# Mutating a minibinder against the flagellar protein FliJ

The flagellar FliJ protein of Candidatus Glassbacteria offers a long, mostly helical surface on which nonpolar side chains lie among charged ones. The chemical problem is to cover the nonpolar groups without stripping water from charges that then find no partner. All structures and binding outcomes described here were predicted by a model, not measured.

Target sequence, possibly one domain of the protein: MKQFEFRLQKVMETTRTREELQKRELAVALAELDRNERLLEEMIDCLTEELEQFSGRRNSGSIKVSALVQCATYTDKVLDDIHRQRDDIEKVVKLVERNREKLLEITKDKKILEKLKEKRYKEYRRKLRQVEQKFMDELSARNFHNGDE

Starting 65-residue binder: MDDDDDDDLDDDYFDYLINGDKDGEDRRDRALSELNSPDMRELISAVHYLAFYVVTNGIDDEIIV

In the starting complex, the binder's third helix lay along target residues including L47, L51, F54, L68 and A72. Its C-terminal strand and flanking loops made backbone hydrogen bonds to target G61, I63 and V65. Each step mutated the incumbent, the best design up to that point, and was compared with it.

## Step 1: V47->A + I59->V

Binder V47, in the third helix, packed against target F54, C71 and A72, while I59, in a loop, only grazed target V65. Predicted affinity fell sharply, and the pair was discarded. The variant could not be placed on the target with confidence. Each mutation removed nonpolar bulk; the better-packed V47 was the likelier source of the loss, although the two were not separated.

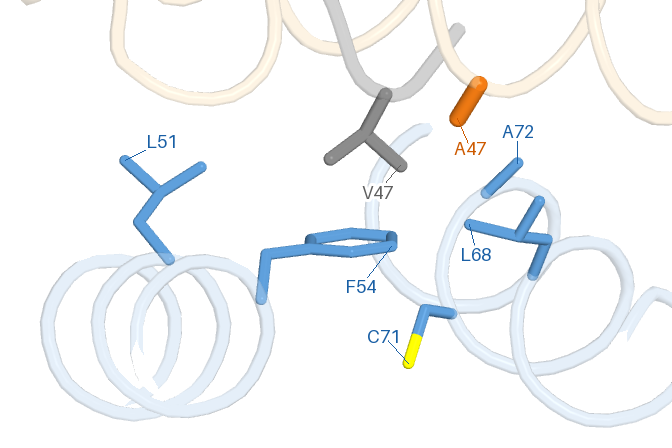
V47->A near target F54, C71 and A72, with the old side chain gray, the new one orange and target residues blue. Here and below, any dashes link polar atoms that lie close in one sampled model; the discussion ignores those that don't recur across predictions.

## Step 2: I63->M

In the binder's strand, I63 packed against target I63 and shared a backbone hydrogen bond with it. Methionine left predicted affinity about level and was not adopted. The backbone bond survived while the packing disappeared, suggesting that this side-chain contact contributed little.

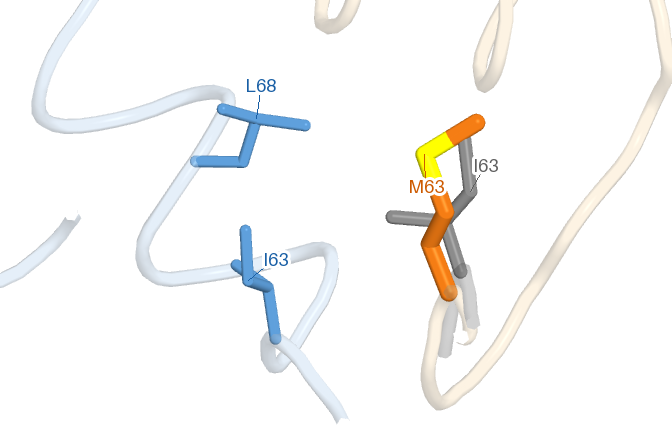
I63->M beside target I63 and L68.

## Step 3: V65->N

The binder's last residue, V65, rested on target G61, S62 and I63 and made a backbone hydrogen bond to G61. With asparagine, predicted affinity fell, so valine stayed. N65 kept the bond but none of the packing. A polar amide was probably a poorer cover for this patch than a branched hydrocarbon.

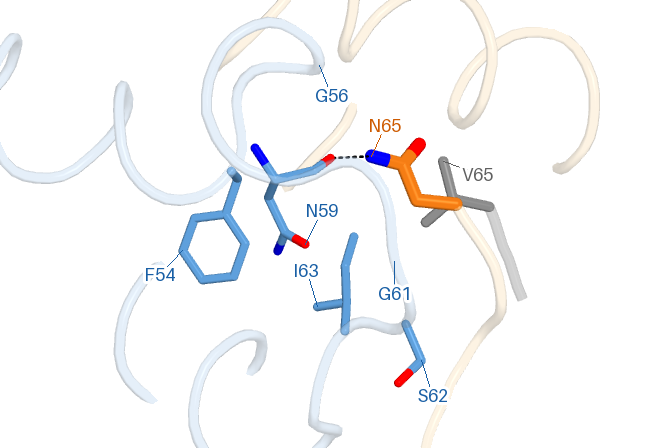
V65->N near target G61, S62 and I63.

## Step 4: E62->D + I63->E

Binder E62, in the strand, hydrogen-bonded to target S62 and packed along target S62, I63 and K64. Its neighbor I63 had backbone and packing contacts with target I63. A large fall in predicted affinity followed, and the incumbent stood. No reliable pose emerged. The shorter aspartate may have lost its reach, or the new glutamate may have brought a charge too close to nonpolar surface.

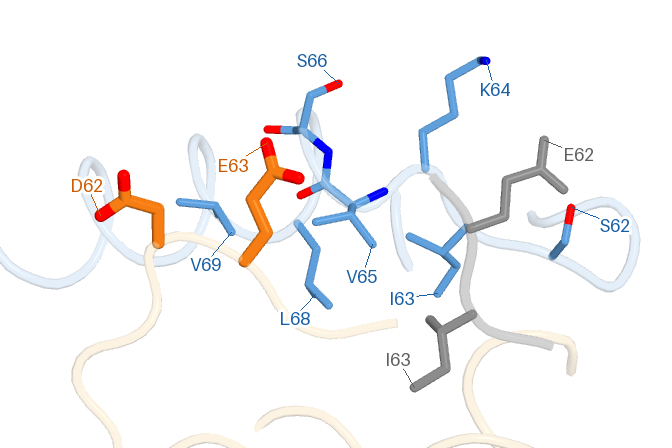
E62->D + I63->E, with the variant laid onto the earlier design's pose, beside target S62, I63 and K64.

## Step 5: V65->S

Serine replaced the terminal valine that covered target G61, S62 and I63. Predicted affinity dropped, and the mutation was rejected. S65 retained the backbone bond and added another hydrogen bond to the backbone of target G61, but lost the packing. At an exposed chain end, where water competes for polar groups, the added bond apparently could not make up for it.

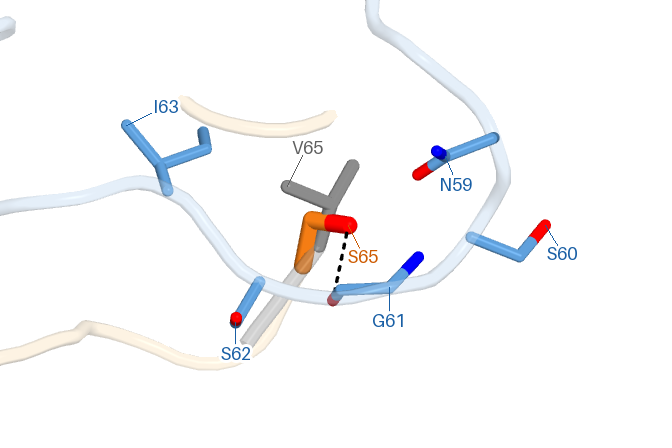
V65->S next to target G61, S62 and I63.

## Step 6: D61->W + I64->N

Binder D61, in the loop before the strand, made a backbone hydrogen bond with target V65. I64, within the strand, lightly touched target G61 and S62. Together the mutations lowered predicted affinity, and neither was kept.

W61 lost the backbone bond and merely brushed target I63, K64, V65 and L68, while N64 skimmed G61. Binder V65 also stopped packing against target S62. The strand seemed to have loosened, though either mutation could have been responsible.

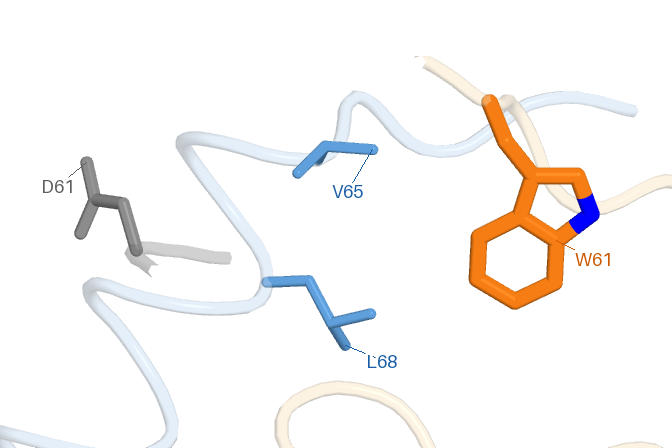
D61->W near target V65 and L68, with the old binder laid onto the new pose.

## Step 7: V65->E

This mutation put a charge in place of the valine lying against target G61, S62 and I63. Predicted affinity fell, leaving the incumbent in place. E65 formed a salt bridge with target R58 and kept the backbone bond to G61, yet gave up the packing. Asparagine, serine and glutamate thus shared the same loss, which pointed to nonpolar contact as the value of this side chain.

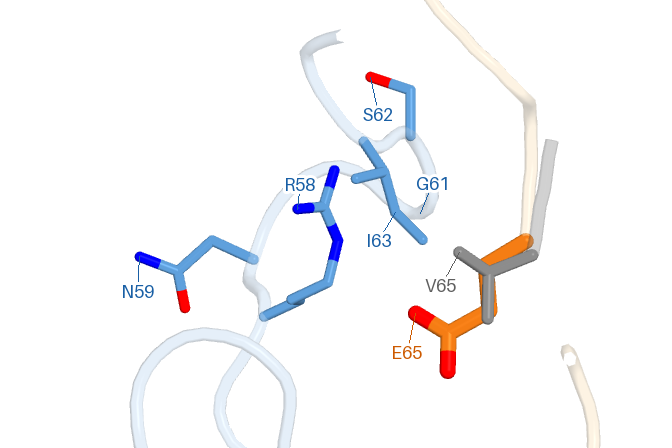
V65->E near target R58, G61 and I63.

## Step 8: I63->V + V65->A

Both binder residues packed on target I63, with V65 also covering G61 and S62, and each made a backbone hydrogen bond to the target. Shortening them reduced predicted affinity, and the variant was set aside.

V63 packed against target S62 instead, A65 hardly reached G61, and both backbone bonds were gone. The result fitted a need for nonpolar bulk at binder position 65, but a contribution from position 63 could not be excluded.

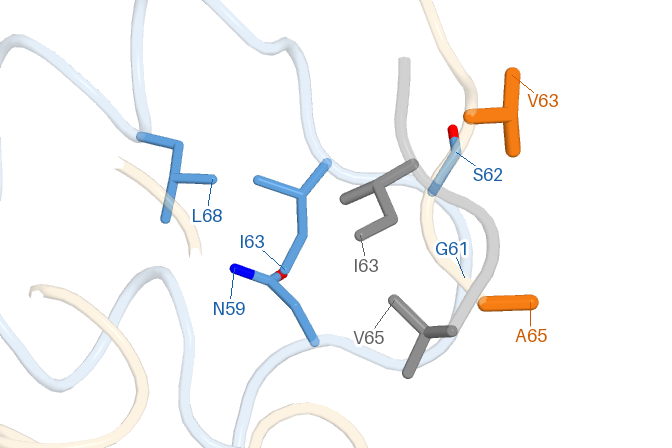
I63->V + V65->A beside target G61, S62 and I63.

## Step 9: E34->R

E34, in the binder's second helix, had no lasting contact with the target. Predicted affinity rose, and the R34 variant became the incumbent. Arginine made no stable contact either, so the contacts did not explain the gain. One possibility was that reversing a charge on this very acidic binder eased long-range repulsion from the target's acidic residues.

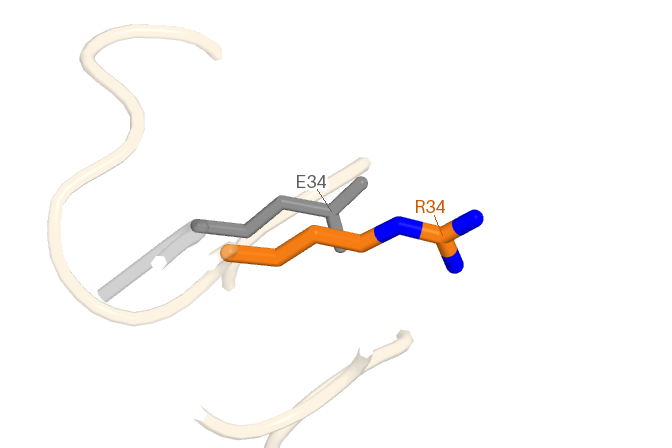
E34->R, with no target residue close enough to be drawn.

## Step 10: L50->W + I63->N

Binder L50, in the third helix, packed against target L68. In the current incumbent, binder I63 held only its backbone bond to target I63. Predicted affinity was essentially unchanged, and the pair was not carried forward.

W50 still packed on L68, whereas N63 lost the backbone bond and only grazed target S62, I63 and K64. The pose shifted, bringing binder F14 onto target L103, L104 and T107. Binder M40 and I44 left target L47, and binder H48 lost its hydrogen bond to the backbone of target A72. Gains and losses may have cancelled.

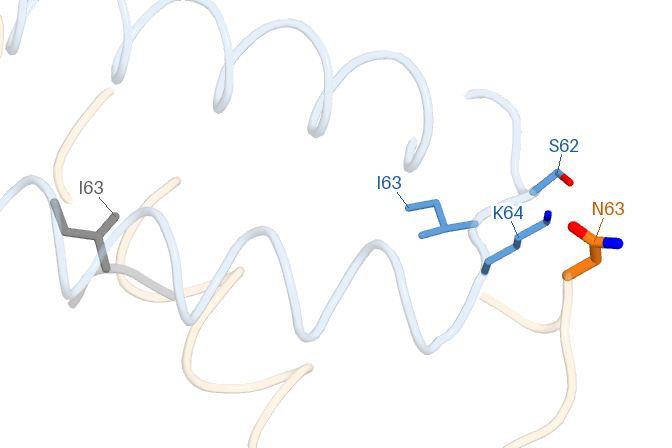
I63->N near target S62, I63 and K64, with the old binder laid onto the new pose.

## Step 11: A31->L

A31, another residue of the binder's second helix, made no consistent contact with the target. Leucine raised predicted affinity and joined R34 in the incumbent.

L31 packed against target L40, E41 and I44, and the pose shifted. Binder F14 again settled on target L103, L104 and T107, while binder I44 left target L47 and binder H48 left target A72. The same F14 contacts had brought no net gain in step 10, so the likelier explanation was that leucine reached nonpolar surface that alanine was too short to cover.

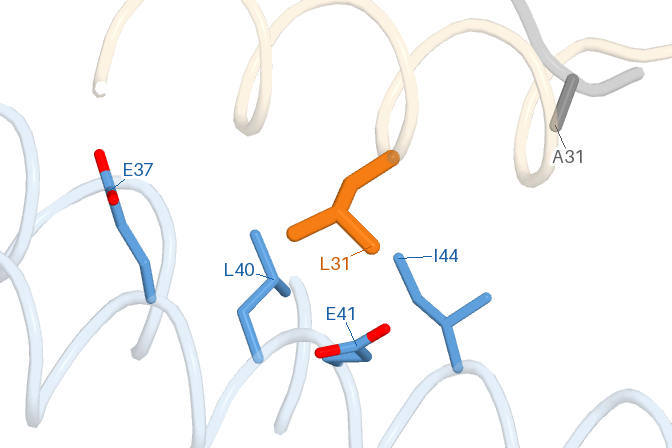
A31->L against target L40, E41 and I44, with the old binder laid onto the new pose.

## Step 12: D6->F

D6 lay in the binder's acidic first helix, without steady contact with the target. Predicted affinity fell steeply, and aspartate was retained.

F6 found no partner, but contacts changed elsewhere. Binder E42 lost a salt bridge with target R58, and binder L43 and A46 came off target F54. Binder I44 and H48 now packed on target T75, and binder D10 approached the like-charged target E19. The damage was probably indirect, though how the phenylalanine caused it was unclear.

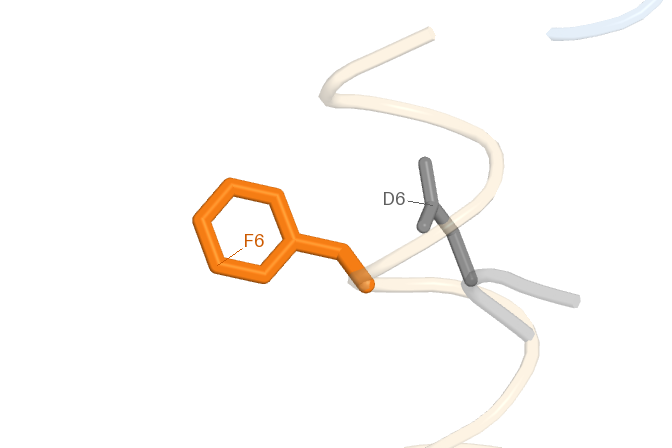
D6->F, with the old binder laid onto the new pose and no target residue close enough to be drawn.

## Step 13: D61->E

The contact made by binder D61 was its backbone hydrogen bond to target V65. Lengthening the side chain made little difference to predicted affinity, and the incumbent remained. E61 preserved both the bond and the charge. Unlike the tryptophan-containing variant of step 6, it apparently left the backbone pairing undisturbed.

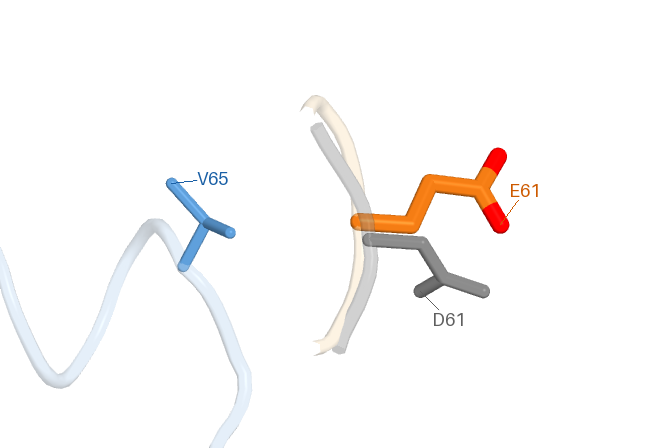
D61->E beside target V65.

## Step 14: V47->W

Binder V47 sat against target F54, C71 and A72. With tryptophan there, predicted affinity fell far below that of the incumbent, which was kept. The model found no convincing pose, probably because the indole ring was too large for the space. Together with step 1, this suggested a close fit for valine, although only the tryptophan was tested alone.

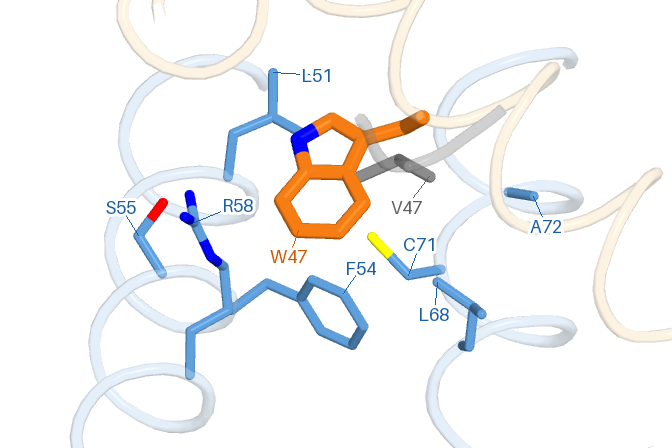
V47->W among target F54, L68, C71 and A72.

## Step 15: D21->S + G24->H

Both positions lay in the binder's second helix, where D21 had no steady target contact and G24 just touched target E37. The result was a rise in predicted affinity, and both mutations entered the incumbent.

H24 packed against target L33, D34 and E37 and hydrogen-bonded to E37, while S21 lightly touched target L30, V96 and R100. In exchange, binder F14 left target L104, and binder L17 lost its packing on target L103 and its backbone hydrogen bond to target R100. Histidine offered a ring and a hydrogen-bond donor where glycine had no side chain, and serine removed a negative charge. Either could have helped.

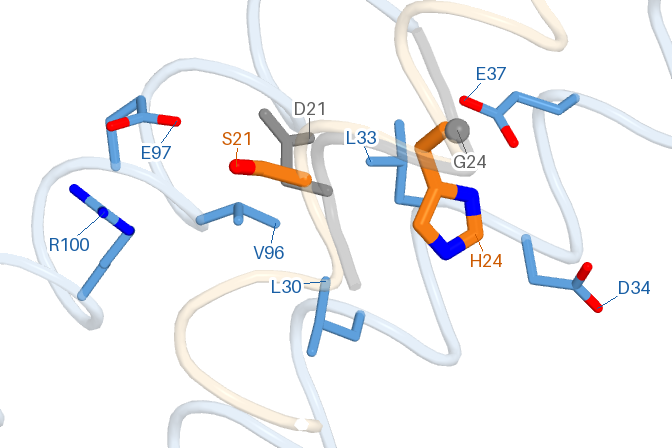
D21->S + G24->H near target L30, L33, D34, E37 and R100.

## Step 16: A51->V

A51, in the binder's third helix, made only glancing contact with target L68 and A72. Predicted affinity held roughly steady, so valine was not adopted. V51 did pack against L68, but binder L50 and V54 also covered that residue, and further contact may have been redundant.

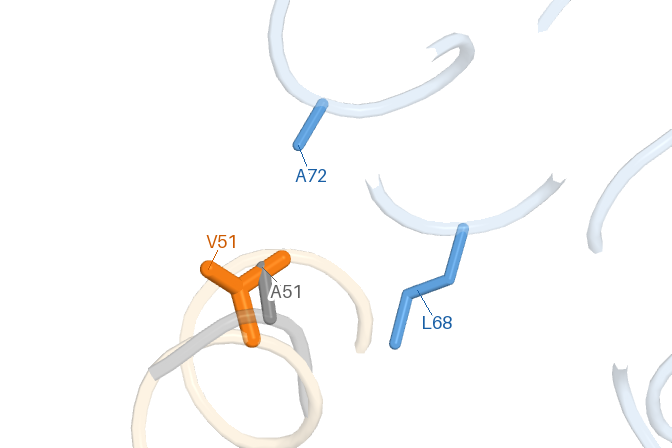
A51->V near target L68 and A72.

## The final design

The best design came from step 15 and carried D21->S + G24->H + A31->L + E34->R, all in the second helix. Its predicted affinity was far above that of the starting binder, and its interface was modelled with confidence. R34, which had no partner when introduced, now packed on target I44, formed a salt bridge with target D45 and hydrogen-bonded to target T48.

Final sequence: MDDDDDDDLDDDYFDYLINGSKDHEDRRDRLLSRLNSPDMRELISAVHYLAFYVVTNGIDDEIIV

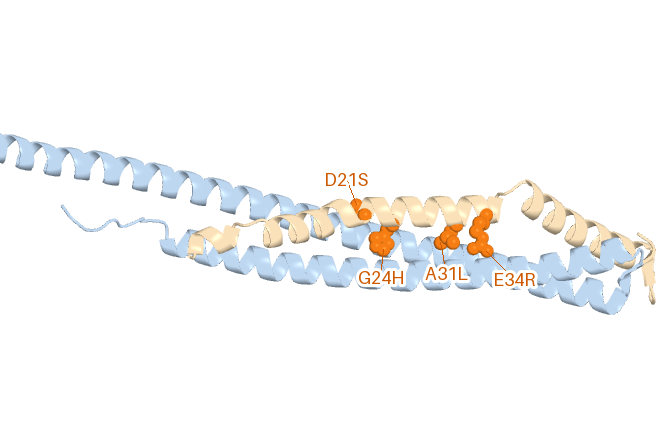
The whole final complex, with the target pale blue, the binder pale orange and side chains that differ from the start as orange spheres.

## What this target wants from a binder

The predictions favored a nonpolar face on the binder's third helix, with M40, L43, I44, V47, L50 and V54 covering target L47, L51, F54, V65, L68 and L79. Position 47 appeared to need a compact side chain such as valine, whereas extra bulk at position 51 added little.

At the C-terminus, they favored backbone pairing with target G61, I63 and V65, capped by valine at binder position 65. Binder position 61 accepted either acidic residue, and position 63 tolerated methionine.

Along the second helix, they favored leucine at position 31 against target L40 and I44, arginine at 34 near target D45, and histidine at 24, facing target E37, together with serine at 21. In the final model, binder R27 and R28 also paired with the acidic patch around target E37, while binder Y13, F14, L17 and I18 extended the packing to target K23, L26, L103 and L104.

The changes to avoid, according to the predictions, were polar or charged residues at binder position 65, even when they added a bond, tryptophan at 47 and phenylalanine at 6. The paired mutations at 47 and 59, 62 and 63, 61 and 64, and 63 and 65 were also disfavored, although their individual effects remained unresolved.